An arginine on one strand of a Sordariomycetes pheromone lay at the heart of the site studied here, offering both a positive charge and a long side chain to lean against. The binder was a 114-residue nanobody. All structures were predicted, and every change in binding was a computational model's assessment of those interfaces rather than a measurement.

Target sequence: MAKLFAIILATVAAISGVQAQSCPGNARLCGSEIVNDYQCVERASLIFLTPVGNEPEDCIFPTNEFGEPQARGTACCAIGRCTPSGNSAICD

Starting nanobody: QVQLVESGGGLVQVGGSLRLSCVVSGSTSRGYIMGWYRQAPGKRREMVADIFDPEYTFYAGSVKGRFTISRDNAKKTSYLQMNNVKPEDTGVYYCRLDTDDGYWGQGTQVTVSS

Co-folded model of the target and the binder:
Amino acid sequence: MAKLFAIILATVAAISGVQAQSCPGNARLCGSEIVNDYQCVERASLIFLTPVGNEPEDCIFPTNEFGEPQARGTACCAIGRCTPSGNSAICD
Amino acid sequence: QVQLVESGGGLVQVGGSLRLSCVVSGSTSRGYIMGWYRQAPGKRREMVADIFDPEYTFYAGSVKGRFTISRDNAKKTSYLQMNNVKPEDTGVYYCRLDTDDGYWGQGTQVTVSS
Repeated sequence: MAKLFAIILATVAAISGVQAQSCPGNARLCGSEIVNDYQCVERASLIFLTPVGNEPEDCIFPTNEFGEPQARGTACCAIGRCTPSGNSAICD
Repeated sequence: QVQLVESGGGLVQVGGSLRLSCVVSGSTSRGYIMGWYRQAPGKRREMVADIFDPEYTFYAGSVKGRFTISRDNAKKTSYLQMNNVKPEDTGVYYCRLDTDDGYWGQGTQVTVSS
């Protein structure tokens, strides 16, 4: 009798291309970078962090050491004025 | 109209300390980020420290552990405490404020002498 075919398989699906990435840590980023470039946080999630009356794309979000955008301390530029600058986005 | 005025620059010996201040005049109803940047001759202006409201702080790697940014919202003032200064800290230090638009102060010279 056979030993068994125990299989099987834990497929560890290392699903690389679909896994959400963290944003750069310890950075200040435009919401446009977060949503459109890094794609590290969903836009809907940034809306909860965005002062009323503003679009997240126009606001600057600080990230903690883990790359998580913070709710407080967010400043919003005028429409279209949030300018990526490495990890130090500015209103320009 | 928002204006920023830096003060506190000057000569400081290597290993010494200096405190820069930046006063914001004018008003804004939006949240804002205050920061300190510096520029050495022939180099690009670089971020040194940022402070958000509430006090989330970020530092350039070259100053982390030596410099401390803080703000006093009642006085509309940001402070940069520079400790254990090094020759490479020499430069013009600019206060910056980001809200609606970006604003720069006029700069204050810091010179680290050995």

Residues were numbered sequentially along each chain, not by an antibody scheme, and all mutations were in the nanobody. At the start, its Asp50 and Asp98 formed salt bridges with that arginine, target Arg28, while its Ile33 and Phe52 lay against both Arg28 and target Ile60. The nanobody's CDR3 loop made backbone hydrogen bonds to target Cys76, Ala78 and Cys91. Each design was built from and compared with the baseline, the best sequence up to that point.

Gly31Asn, Phe58Asn and Asp101Gly together weakened predicted binding. Gly31 in CDR1 had only grazed target Ala75, but Phe58 in CDR2 had covered target Asn26 and Pro62, and Asp101 in CDR3 had paired with target Arg81. The variant could not be placed with confidence. Losing a nonpolar surface and a salt bridge at once may explain this.

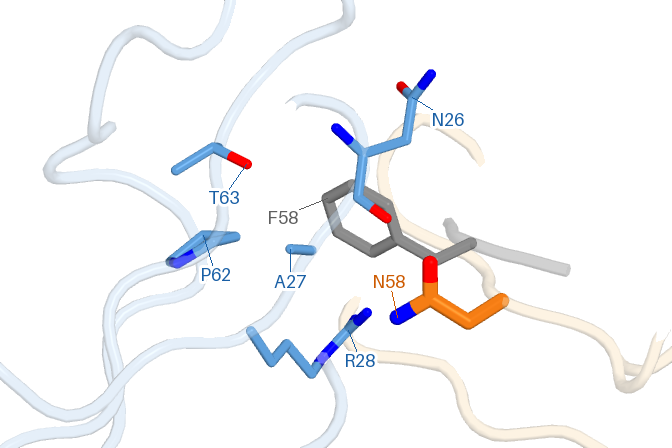
Phe58Asn near target Asn26 and Pro62, with the old side chain in gray, the new one in orange and target residues in blue. Dashes in these pictures mark polar contacts in a single prediction; the description keeps to bonds found in a majority of the models.

With Met34Leu, Phe58Leu and Asp100Gln, predicted binding became much stronger. Position 34 in CDR1 had no stable contact with the target before or after. Leu58 kept the contact with target Asn26 and exchanged Pro62 for Ala27 and Arg28, suggesting that a smaller, still hydrophobic side chain sat better along this strand. In CDR3, Gln100 lost the backbone hydrogen bond to target Cys76, kept the one to Ala78 and also rested against that alanine. The individual contributions were not separated, and all three mutations entered the baseline.

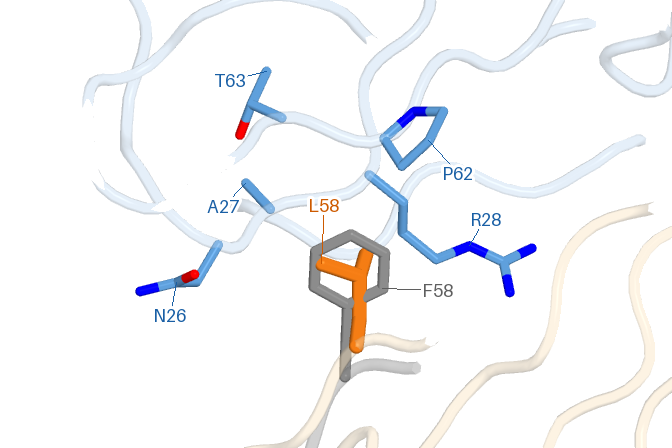
Phe58Leu beside target Asn26, Ala27, Arg28 and Pro62.

Asp50Gln with Thr99Trp gave much weaker predicted binding. Glutamine removed the CDR2 charge that had paired with target Arg28. Tryptophan put a large ring system in CDR3, where threonine had just brushed target Ala75, Cys76, Cys77 and Cys91. No reliable complex emerged, and either lost charge or crowding could have been responsible.

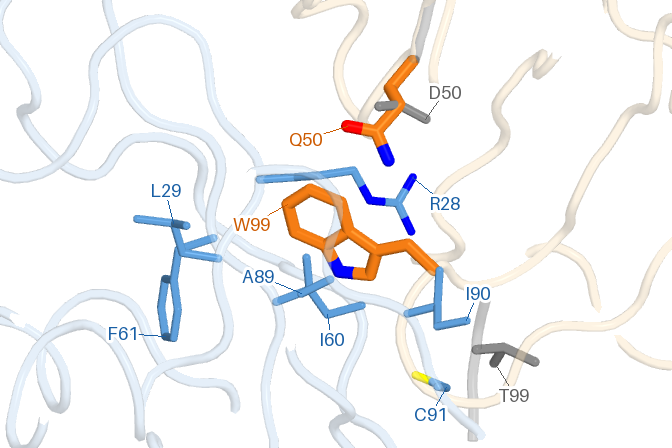
Thr99Trp and Asp50Gln, overlaid on the baseline pose, with target Arg28, Ile60 and Cys91.

Predicted binding was also far weaker for Tyr32Trp with Asp50Glu. Tyr32 in CDR1 had made only glancing contact with target Ala75. Glutamate retained the negative charge at position 50 but added a methylene group, and the binding mode became uncertain. The salt bridge to target Arg28 may have required aspartate's shorter reach, although the bulkier tryptophan was an equally possible cause.

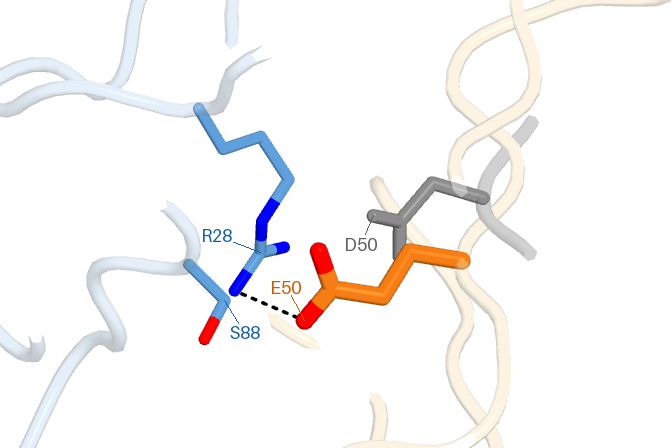
Asp50Glu with target Arg28 and Ser88.

The pair Phe52Asn and Gly102His weakened predicted binding sharply. In the baseline, the CDR2 ring of Phe52 had rested on target Arg28 and Pro62, a surface that a small polar amide would cover poorly. Gly102 in CDR3 had bonded backbone to backbone with target Cys91, an approach that a histidine side chain might hinder. The model found no convincing arrangement for the variant.

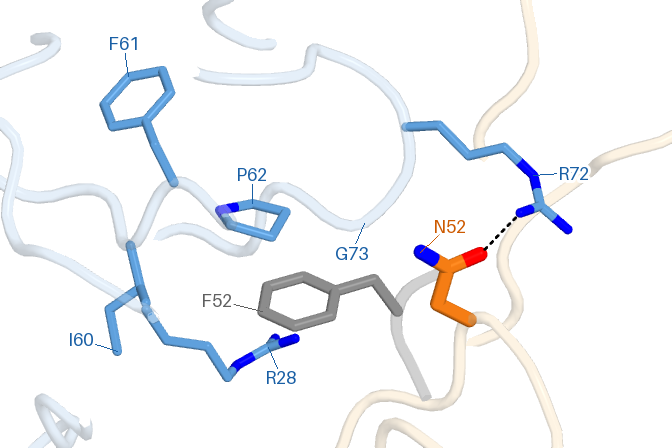
Phe52Asn near target Arg28, Ile60 and Pro62.

Combining Gly31Asp, Tyr32Leu and Asp101Ser made predicted binding much weaker. The two CDR1 positions had been marginal neighbors of target Ala75, whereas Asp101 had held the salt bridge to target Arg81, which neutral serine could not reproduce. The complex was left unresolved, so an altered CDR1 shape could not be excluded either.

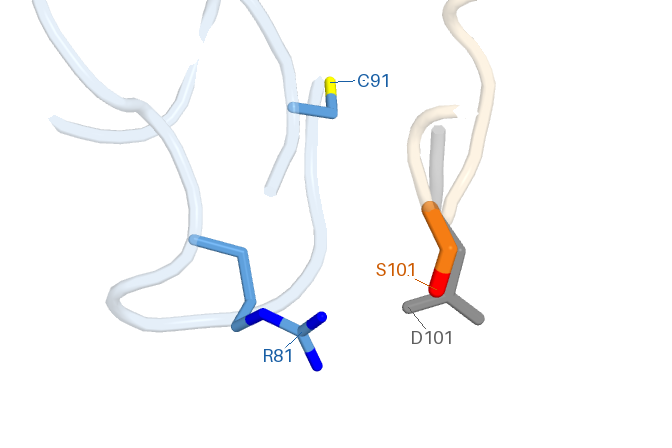
Asp101Ser with target Arg81 and Cys91.

Leu58Phe and Arg96Phe produced a large drop in predicted binding. The first restored the starting ring where leucine had lined target Asn26, Ala27 and Arg28. The second replaced a CDR3 arginine that had lain against target Ile90, hydrogen-bonded to the Cys91 backbone and formed a salt bridge with Asp92. Phenylalanine could supply neither polar side-chain interaction, which may be why no dependable placement was found.

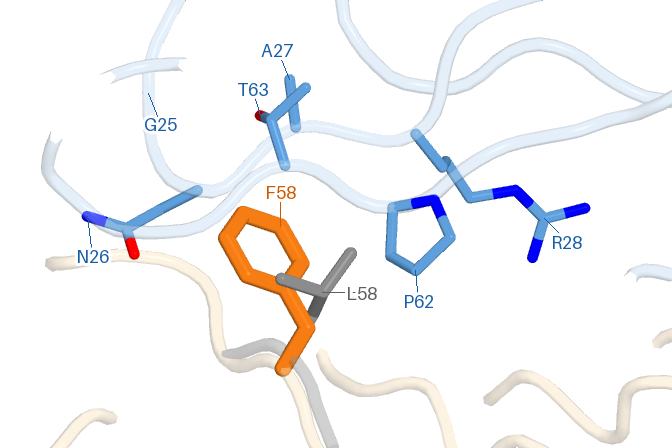
Leu58Phe, superimposed on the baseline pose, beside target Asn26, Ala27, Arg28 and Pro62.

For Asp50Gln with Leu58Asn, predicted binding was far weaker. Both original side chains had touched target Arg28, one through charge pairing and the other through nonpolar contact. Two neutral amides probably served this strand less well, though the predicted complex was too uncertain to show new contacts.

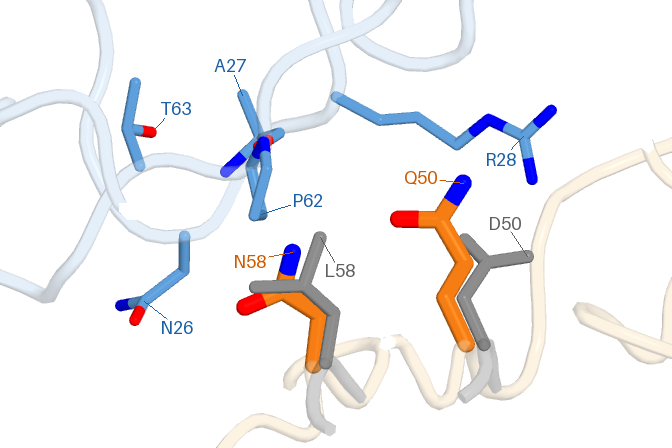
Leu58Asn and Asp50Gln, set on the baseline pose, with target Asn26, Ala27 and Arg28.

Gly31Asp, Phe52Trp and Gln100Lys left predicted binding much weaker. Tryptophan kept an aromatic at position 52 but may have been too large for the space by target Arg28 and Pro62. Position 31 gained a charge near target Ala75, and position 100 gained one beside target Ala78. The hydrogen bond there had used the backbone, which lysine shares, and with no trustworthy structure the cause remained open.

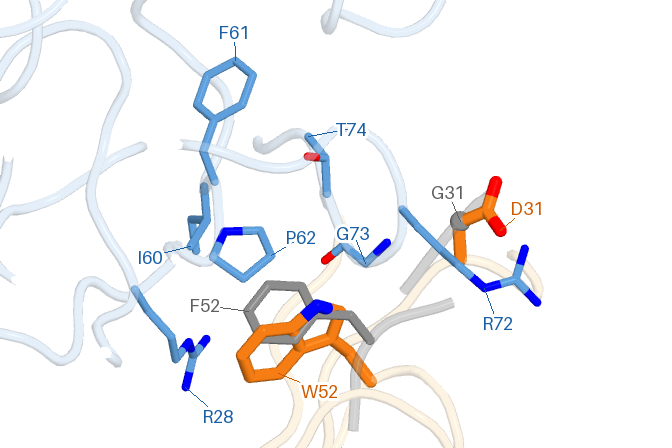
Phe52Trp and Gly31Asp with target Arg28, Pro62, Gly73 and Thr74.

A large loss of predicted binding followed Asp50Gln, Tyr56Asp and Asp101Glu. Besides removing a charged partner of target Arg28, this design replaced the CDR2 ring that had covered target Pro62 and Gln70 with a short carboxylate, a poor match for proline. It also lengthened the acid that had paired with target Arg81. The nanobody had no well-defined position on the target.

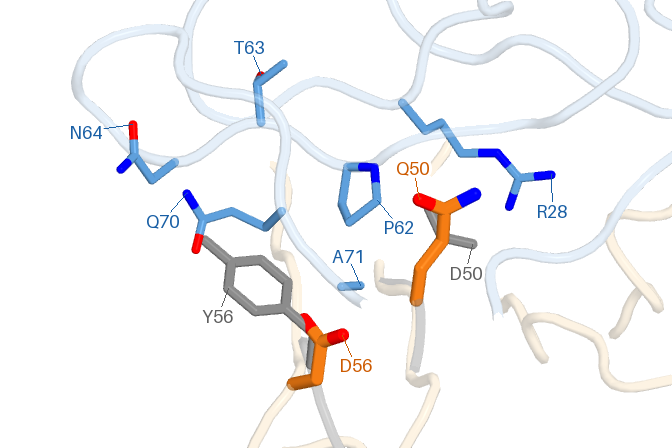
Tyr56Asp and Asp50Gln, mapped onto the baseline pose, with target Arg28, Pro62 and Gln70.

Tyr56Leu, Leu58Ile and Thr99Ile made predicted binding far weaker. Position 56 lost its ring over target Pro62 and Gln70, position 58 moved its branch point nearer the backbone beside target Asn26 to Arg28, and position 99 lost its hydroxyl near target Cys76. Although all the new residues were hydrophobic, no credible complex formed, hinting that shape mattered as well as greasiness.

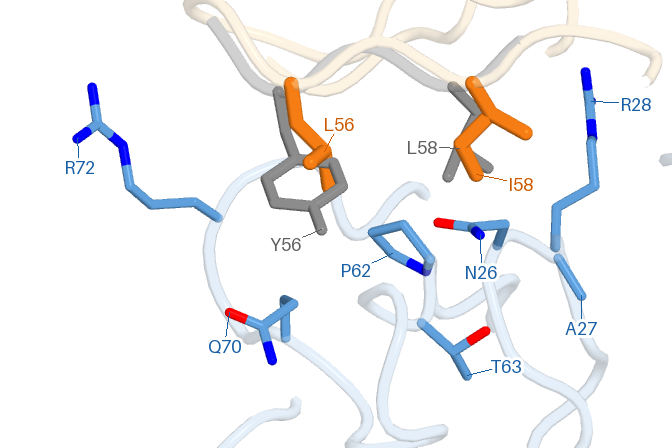
Leu58Ile and Tyr56Leu near target Asn26, Arg28, Pro62 and Gln70.

With Phe52Tyr, Tyr56Phe and Leu58Phe, predicted binding fell steeply. These mutations added a hydroxyl by target Arg28 and Pro62, removed one by target Gln70, and returned the larger ring to position 58. The model could not settle on a binding mode. The old contacts did not explain so large an effect from such conservative changes, although the result agreed with a preference for Leu58.

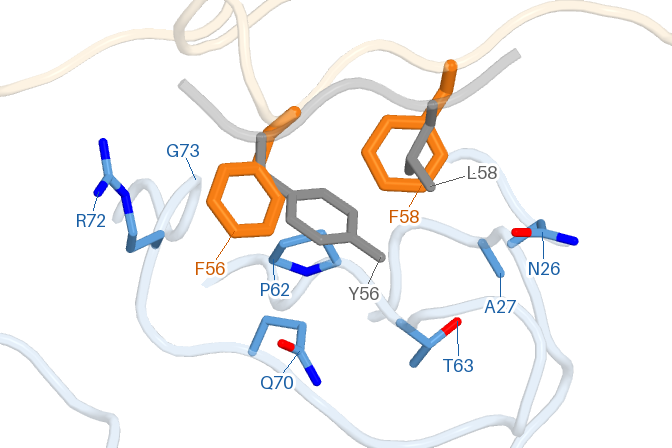
Tyr56Phe and Leu58Phe with target Asn26, Pro62 and Gln70.

Phe52Val with Asp98Asn weakened predicted binding. Val52 still met target Arg28 and Pro62, and also reached Gly73. In CDR3, Asn98 retained contact with target Ile90 and the hydrogen bond to the Cys91 backbone, adding another to the Ala89 backbone, but it lost Ile60 and the salt bridge to Arg28.

Elsewhere, the nanobody's Tyr56 gained a hydrogen bond to target Gln70, and its Thr99 gained one to the target Cys76 backbone. Its Tyr56, Leu58 and Gly102 lost their links to target Pro62, Ala27 and Cys91, respectively. The new hydrogen bonds apparently did not make up for the lost charge pair and other contacts.

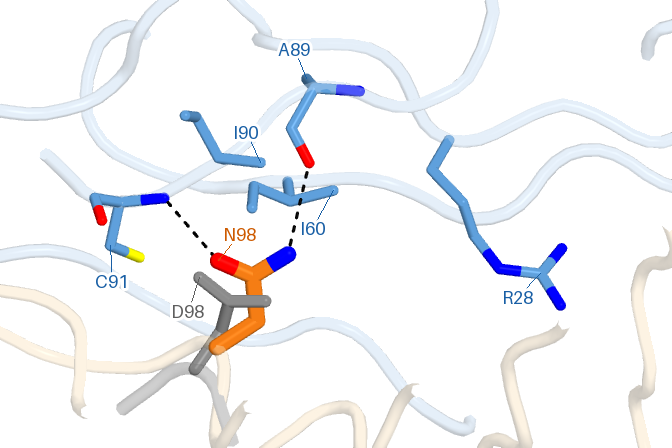
Asp98Asn with target Arg28, Ala89, Ile90 and Cys91.

Predicted binding was much weaker with Tyr32Leu, Leu58Ser and Asp98Gly. Glycine removed the side chain that had joined target Arg28 to the Ile90 and Cys91 region, and serine offered little of leucine's surface along target Asn26 to Arg28. These losses seemed likelier causes than the change at position 32, on the fringe of target Ala75, but no firm structure was available to check.

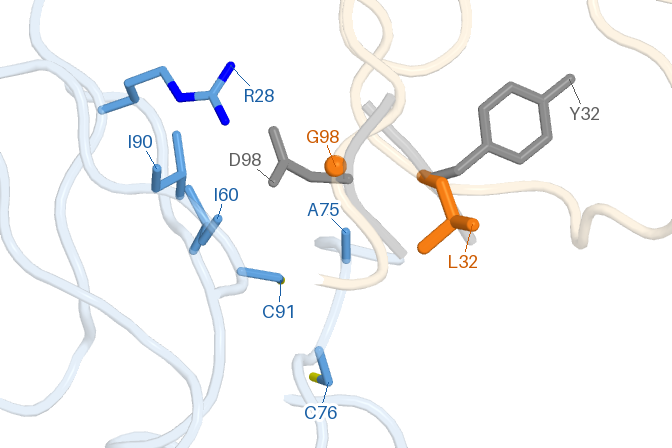
Asp98Gly and Tyr32Leu, placed on the baseline pose, with target Arg28, Ala75 and Cys91.

Asp53Gly with Asp98Ser greatly weakened predicted binding. Asp53 in CDR2 had only skimmed target Arg72 and Gly73, though glycine may have loosened its loop. Serine at position 98 could still form hydrogen bonds but had no charge for target Arg28. The placement of this variant was unreliable.

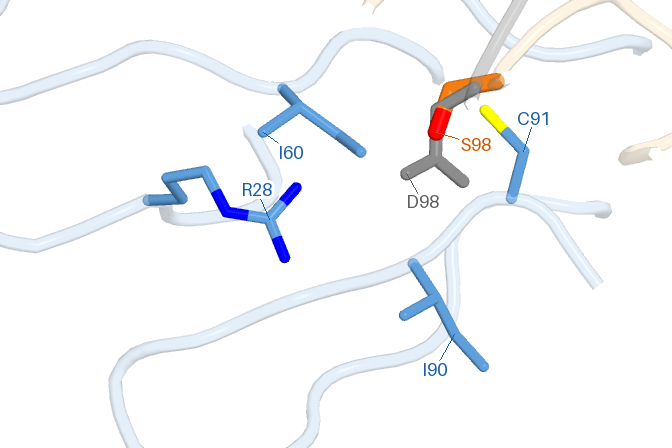
Asp98Ser near target Arg28, Ile60, Ile90 and Cys91.

For Asp50Ser with Asp98Leu, predicted binding dropped by a wide margin. Leucine might have suited target Ile60 and Ile90, but the design removed both salt bridges to target Arg28. Leaving that arginine without its acidic partners plausibly accounted for the lack of a defined complex.

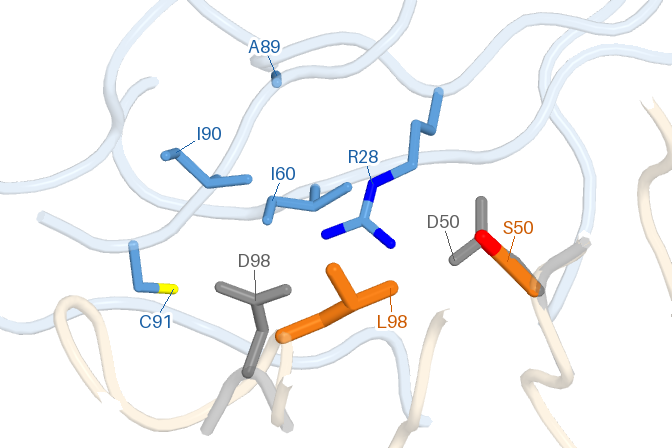
Asp98Leu and Asp50Ser, overlaid on the baseline pose, with target Arg28, Ile60 and Ile90.

Asp53Ser with Pro54Ser strengthened predicted binding. In CDR2, Ser53 remained peripheral, just brushing target Gly73. Pro54 had made only light contact with target Arg72, whereas Ser54 lay against it and hydrogen-bonded to the backbones of Arg72 and Gly73. Proline has neither a hydroxyl nor a backbone NH, so serine's ability to donate hydrogen bonds probably helped, though it was not tested alone.

The nanobody's framework residue Met47 also came against target Ser88. Less favorably, its Arg96 moved close to the like-charged target Arg28, and its Asp98 lost contact with target Ile60. Both serines were carried into the baseline.

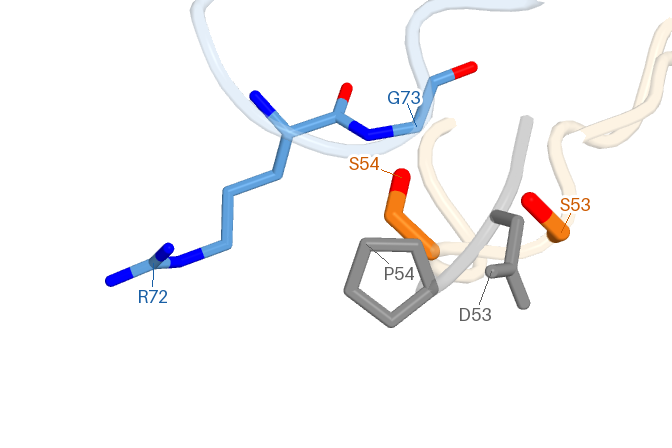
Pro54Ser and Asp53Ser beside target Arg72 and Gly73.

This was the best design overall, carrying Met34Leu, Asp53Ser, Pro54Ser, Phe58Leu and Asp100Gln. Its interface was modelled with confidence, and its predicted binding was much stronger than that of the starting nanobody.

Final nanobody: QVQLVESGGGLVQVGGSLRLSCVVSGSTSRGYILGWYRQAPGKRREMVADIFSSEYTLYAGSVKGRFTISRDNAKKTSYLQMNNVKPEDTGVYYCRLDTQDGYWGQGTQVTVSS

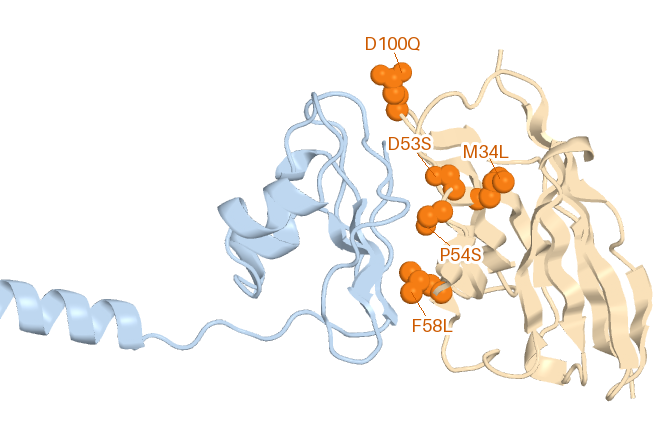
The final complex, with the target in pale blue, the nanobody in pale orange and side chains that differed from the start as orange spheres.

The predictions favored a binder that surrounded target Arg28, with aspartates at nanobody positions 50 and 98 for its charge and Ile33 and Leu58 against its side chain. The nanobody's Phe52 and Tyr56 supplied aromatic cover for target Pro62, and a small hydrogen-bond donor at position 54 suited the backbone of target Arg72 and Gly73. In CDR3, Arg96, Asp98 and Gly102 held the backbone of target Cys91, while Gln100 bonded through its own backbone to target Ala78.

Because mutations always came in groups, the evidence on any one position was indirect. The predictions argued most consistently against replacing Asp50 or Asp98, exchanging the rings at 52 and 56, or substituting Leu58 with a polar, aromatic or differently branched residue. They favored keeping that core and using a loop edge, as at positions 53 and 54, to add hydrogen bonds to the target's backbone.